Designing a minibinder against a bacterial response regulatory domain-containing protein

Target sequence: MAAERIFIVEDDVDMVEALRLPLEAHGYRVFQAGSAREALGRIGEVNPDLIILDVMMESDTAGFQMAYQLRNPASDAPYAPYSRVPIMMLTAIGSVKRMKFSPETDGEFLPVDAYLEKPIRPEMLLERVAALLKKGERA

Starting binder sequence: SPMTAKELIIVAMEIIMRLLLRIDKAMIKAKKKDPKKYEREKKLKGKVQDILQEVLAADSDDAEKFEKILKKIKALQ

Predicted structure:
């Protein structure tokens, strides 16, 4: 099986490197974009199996706006082929606690599949990526 | 403990995007089957989009404004 394609969307080059190194060492093929606009323009070229997406990039809202554009359920949406690609969102420490979810009522409406809090721990990154790729195969 | 403006933006955006996804899916299901529900969801989408514009227009340091926005969007859940 070909190496899974991981698309990192993050404007901080140090953060990209912190993600790329453990992912490449684990056998993933890594692509990157520095903005939501660049990522959406290149998504067809990249054809990702999983997207790692920072919440805050060219704006404080860019990550969530990109996630919504990708998840648009309309069959004629511009990114419809990628609407089921797993998305893991990078966020500041403590932010996930502030997002009060109920999996029973919110699960299918969540804009992303997982959150990863900074600072990034390589073992947690790899575990979450593997879990999401497995989930995406069954979708 | 009080939330920073950045934390408020993150929470508000998560709720807004989750609501928009729910509304979009409901509109697709209702489009041919239930025109009254379709129009109600379309109106609700407009309200959520207006709140999104408030988030996009606000100064990123204005926690008080984002607290008000967050109350407004939570009332639509």

Every structure and binding outcome described here was predicted by computation, and none was measured.

Round 1 mutated the binder from E to K at position 7, E to R at position 14 and K to E at position 25. The predictions suggested that this hurt binding badly compared with the incumbent, the best design so far, which was still the starting one. The variant had no reliable placement on the target. Binder E14 had lain against target F64, M99 and F101, K25 had hydrogen bonded to the backbone of target E108, and E7 had grazed target R98. With three charges reversed together, none could be singled out.

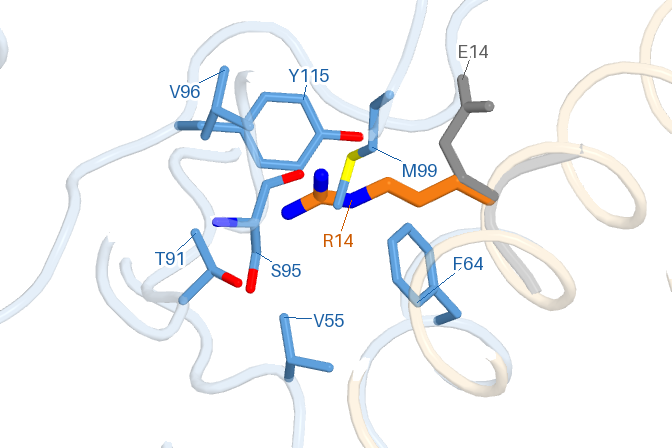
E to R at position 14, overlaid on the earlier pose near target F64, M99 and Y115, with the old side chain gray, the new one orange and target residues blue. Throughout, dashed lines are the polar contacts of just the one model drawn; the text counts only contacts that most of the models share.

Round 2 changed E to K at position 7, E to V at position 14 and D to K at position 24. The modelled grip was far looser than the incumbent's, again without a dependable pose. Binder D24 had hydrogen bonded to target Y68, and lysine cannot accept such a bond. Valine may also have been too short to replace E14.

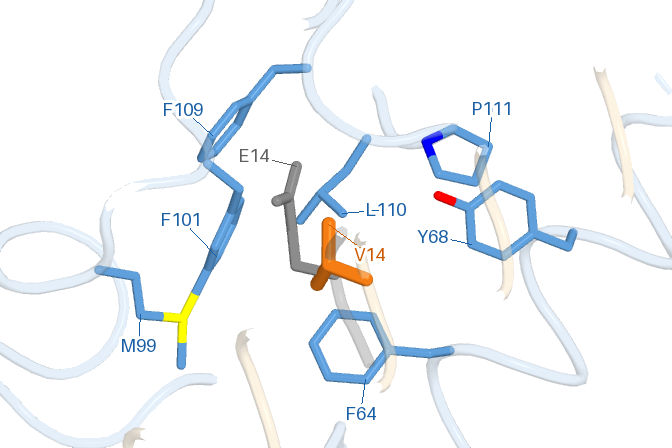
E to V at position 14, with target F64, M99 and F101.

Round 3 changed only L to S at position 21. The variant was predicted to underperform the incumbent by a wide margin, and its position on the target was uncertain. Binder L21, on the first helix, had rested against target Y68, R71 and P111. A small, polar serine presumably left that surface uncovered, suggesting that the interface depended on nonpolar bulk here.

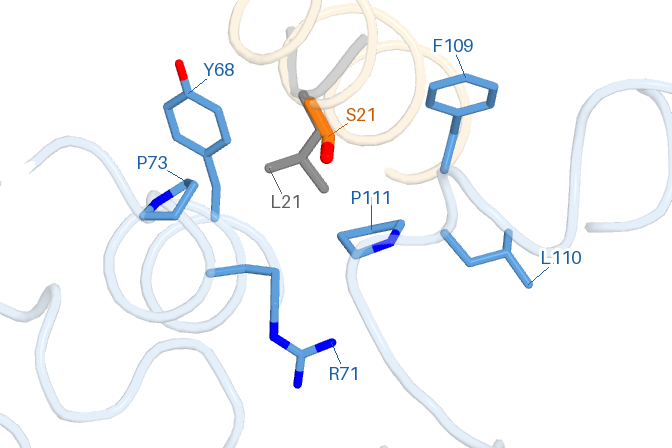
L to S at position 21, with target Y68, R71 and P111.

Round 4 changed V to E at position 11 and E to A at position 14. Predicted affinity stood below the incumbent's. Binder V11 had leaned on target R98, which the glutamate only brushed. A14 still met target F64 and M99 but no longer reached F101, which binder R18 now touched. The shorter side chain may have underfilled the site, although either mutation could have contributed.

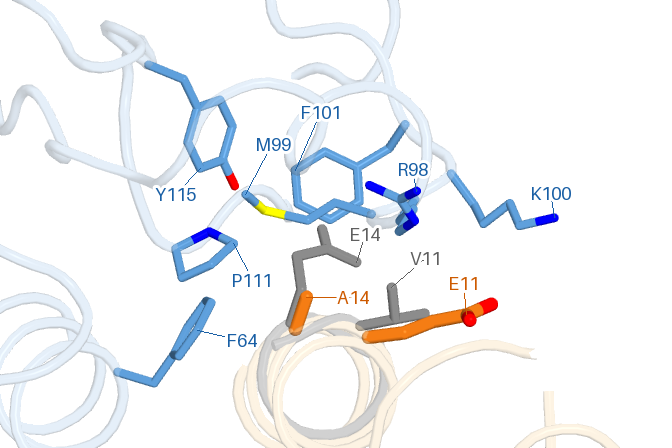
V to E at position 11 and E to A at position 14, with target F64, R98, M99 and F101.

Round 5 changed L to H at position 20 and R to K at position 22. Under these mutations, computed binding was much worse, and no trustworthy complex emerged. Binder L20 had lain against target Y68, and R22 against target F109. Histidine is more polar than leucine and lysine lacks arginine's flat end, so either contact with an aromatic ring might have suffered.

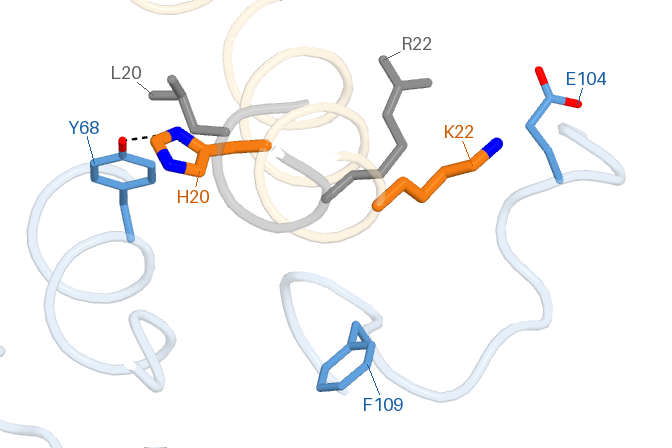
L to H at position 20 and R to K at position 22, with target Y68 and F109.

Round 6 changed I to F at position 10. Recognition of the target was predicted to improve. Binder I10 had sat among target V55, M56, F64, S95 and M99. The phenylalanine gave up M56, kept the others and reached T91 and Y115, while binder I28 gained contact with target A74. The larger ring probably filled this mostly hydrophobic pocket more completely. This variant became the incumbent.

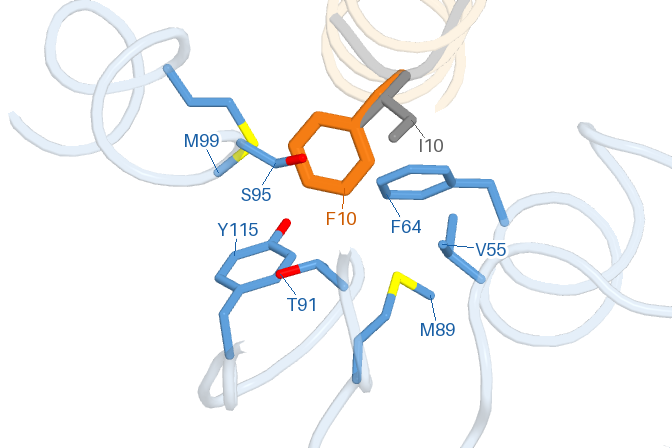
I to F at position 10, with target V55, F64, T91, M99 and Y115.

Round 7 changed I to W at position 16 and K to R at position 25. In the predictions, the pair seemed to help binding. Binder I16 had made no consistent contact, whereas the tryptophan reached target Q65 and Y68. R25 touched target P73 and F109, as the lysine had. Elsewhere, binder D24 settled against target Y68 and binder L52 against target T61 and Q65, while V11 left target R98. The broad tryptophan ring was the likelier source of the gain, though it was not tested alone. Both mutations were carried forward.

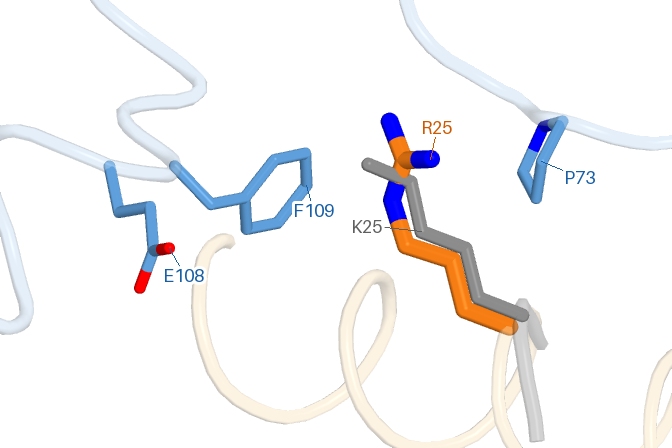
K to R at position 25, with target P73, E108 and F109.

Round 8 changed E to M at position 14, M to L at position 17 and L to E at position 56. The binder was then expected to grip more tightly than the incumbent. Binder E14 had touched target F64 and M99 and hydrogen bonded to Y115. Methionine traded that bond for nonpolar contact and also reached M89, F101 and P111, as might suit a long, flexible, uncharged side chain in a greasy pocket.

Binder L17 kept target Y68 and P111, exchanging F64 and V112 for A67. On the second helix, where leucine had simply rested on target T61, binder E56 hydrogen bonded to T61 and Q65. Binder F10 also gained target M56 and M89 while losing Y115. The credit could not be divided, and all three mutations entered the incumbent.

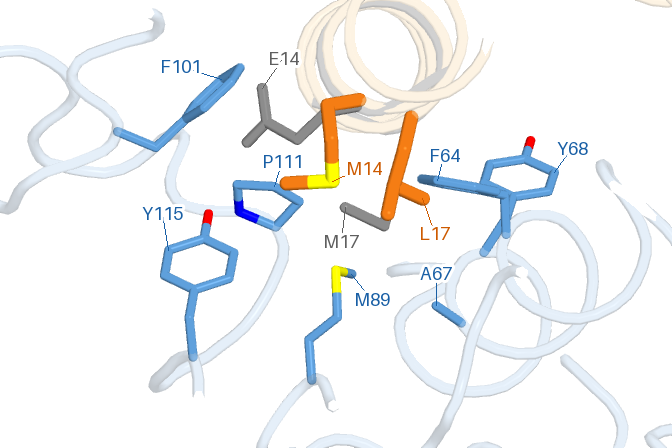
E to M at position 14 and M to L at position 17, with target F64, A67, Y68, M89, F101, P111 and Y115.

Round 9 changed L to I at position 20 and L to K at position 21. The variant was computed to underperform the incumbent. Binder I20 still touched target Y68, but K21 abandoned the leucine's contacts with target Y68 and R71 for a hydrogen bond to the backbone of E108. Binder W16 lost target F64 and Q65, and D24 lost target P73, although binder K45 gained a hydrogen bond to target Y68. As in round 3, a polar residue at position 21 seemed a poor substitute for leucine.

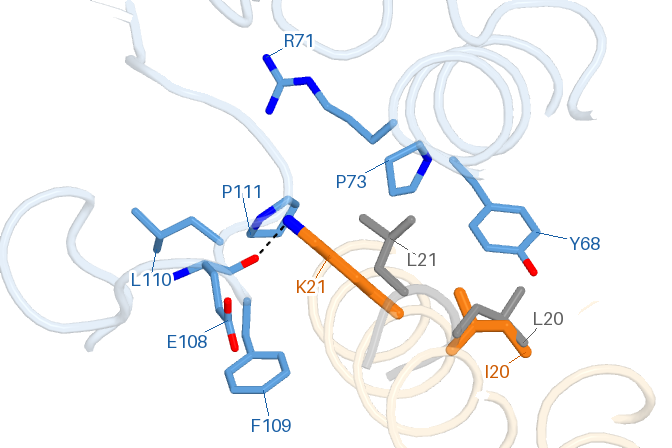
L to I at position 20 and L to K at position 21, with target Y68, R71 and E108.

Round 10 changed V to S at position 11 and M to K at position 13. Predicted affinity fell far below the incumbent's, with no convincing pose. Binder V11 had touched target M99, and M13 had lain against target T61 and F64. Both replacements were more polar, and burying a lysine charge beside F64 could have been especially costly.

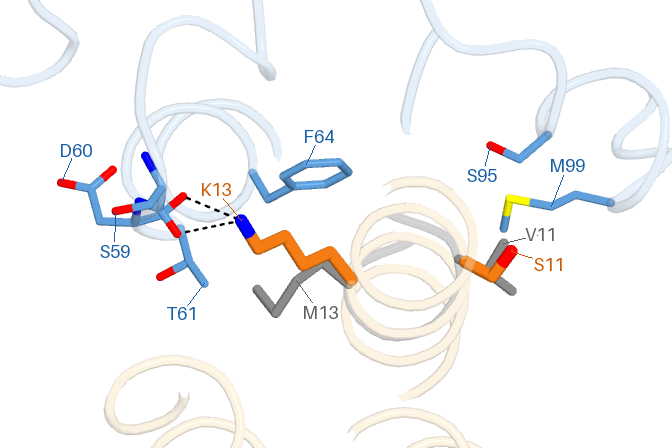
V to S at position 11 and M to K at position 13, with target T61, F64 and M99.

Round 11 changed M to L at position 3. Modelled binding was essentially unaffected, and the incumbent was retained. Both side chains, in the binder's opening loop, only skimmed target R98, so there was probably little to gain or lose from this swap.

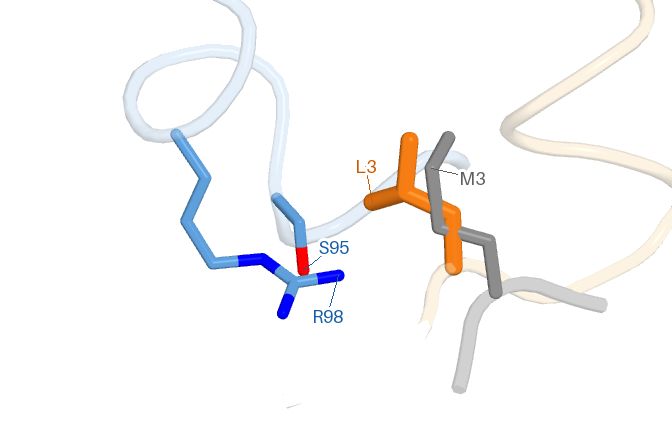
M to L at position 3, with target S95 and R98.

Round 12 changed M to F at position 3, L to D at position 20 and I to R at position 28. Recognition was predicted to deteriorate sharply, and the binder could not be placed reliably. Binder M3 had been marginal, but L20 had covered target Y68, and I28 had rested on target P73 and A74. Putting charges against those largely nonpolar surfaces was a plausible cause, and aspartate also tends to destabilize helices.

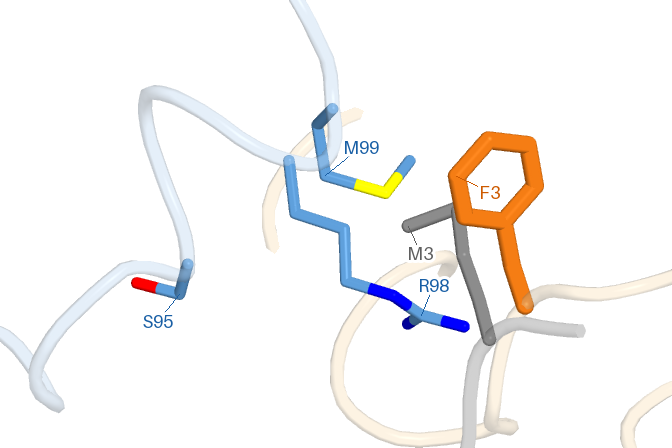
M to F at position 3, with target S95, R98 and M99.

Round 13 changed S to K at position 60 and D to E at position 61, both in a binder loop. The pair seemed not to matter for predicted binding and was not kept. Binder K60, like the serine, only grazed target D60, forming no salt bridge, and position 61 stayed free of lasting contact. Binder V11 picked up target F101 without evident benefit.

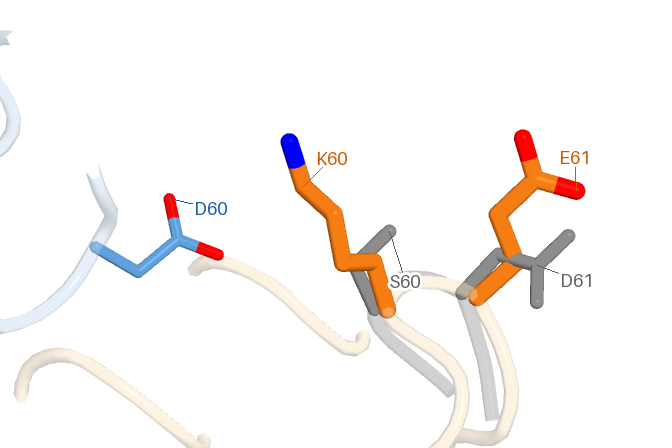
S to K at binder position 60 and D to E at position 61, with target D60.

Round 14 changed M to K at position 13, L to I at position 20 and R to N at position 25. The expected grip was far looser than the incumbent's, with no credible pose. The original residues had contacted target T61 and F64, Y68, and P73, respectively. I20 had been compatible with a pose in round 9, whereas both variants carrying K13 lacked one. That cast suspicion on the lysine without isolating it.

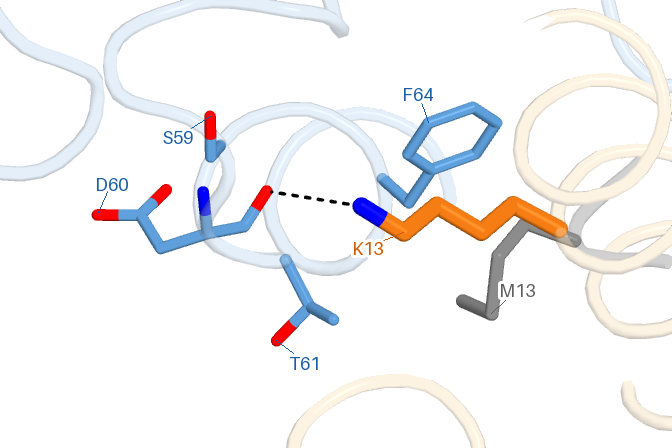
M to K at position 13, with target D60, T61 and F64.

Round 15 changed only V to E at position 11. The variant roughly matched the incumbent in predicted binding and was not adopted. The glutamate exchanged valine's contact with target M99 for a salt bridge to target K97, and binder R25 gained a hydrogen bond to the backbone of target D106. However, binder E7 lost its salt bridge to target R98, F10 lost target M99, and M14 lost target P111. These shifts apparently cancelled. The result hinted that alanine at position 14 had been the liability in round 4, although the background differed.

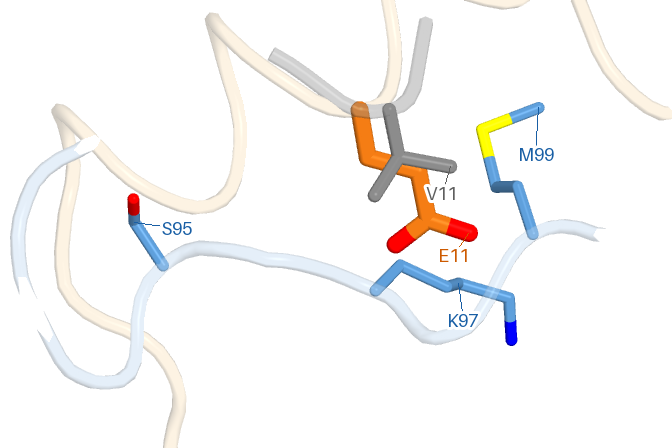
V to E at position 11, with target K97 and M99.

Round 16 changed W to Y at position 16, I to A at position 23 and R to K at position 25. Computed affinity stood below the incumbent's. Binder W16 had spanned target F64, Q65 and Y68, but tyrosine held no lasting contact, and L17 shifted from target A67 to F64. Position 23 was off the interface either way. K25 kept target P73 and added F109 and a salt bridge to E108, so losing the tryptophan was the likeliest explanation.

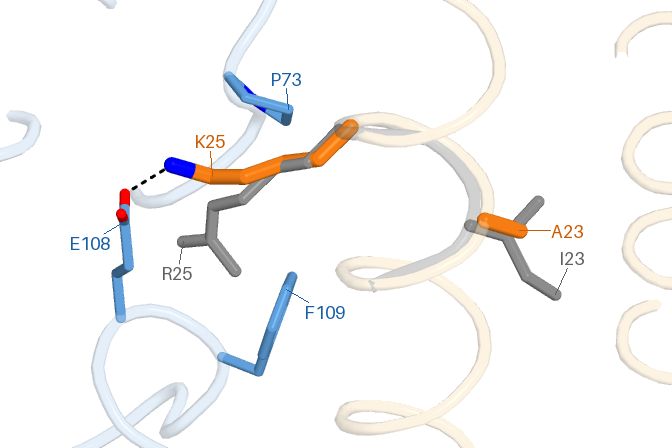
I to A at position 23 and R to K at position 25, with target P73, E108 and F109.

The best design overall was the one from round 8, carrying F10, M14, W16, L17, R25 and E56. It had a confidently modelled interface and was predicted to bind far better than the starting design.

Final binder sequence: SPMTAKELIFVAMMIWLRLLLRIDRAMIKAKKKDPKKYEREKKLKGKVQDILQEVEAADSDDAEKFEKILKKIKALQ

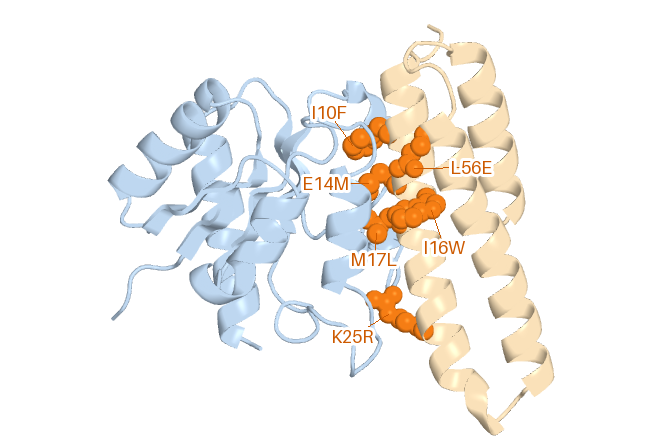
The final complex, with the target pale blue, the binder pale orange and the side chains that differ from the start as orange spheres.

The predictions favored a binder whose first helix covered the target's hydrophobic surface around F64, Y68 and M99. Binder position 10 suited a large aromatic ring, and position 21 a nonpolar side chain such as leucine, each supported by a single mutation. Evidence from combined mutations favored long, uncharged methionines at positions 13 and 14, tryptophan at 16, and aliphatic residues at 17, 20 and 28. Around this core, the modelled polar contacts paired binder K6 with target D60, E7 with R98, R18 with D106, D24 with Y68, and E56 with T61 and Q65.

The predictions argued against polar residues at binder position 21 and, less directly, against lysine at 13, short side chains or arginine at 14, a smaller ring at 16, and histidine or aspartate at 20. Leucine at 3, glutamate at 11 and the mutations at 60 and 61 made little difference. New salt bridges and hydrogen bonds brought no predicted gain in the variants that gave up nonpolar packing to a greater or lesser degree while ranking level or lower, so the safer course appeared to be filling the hydrophobic core first and keeping charges at its rim.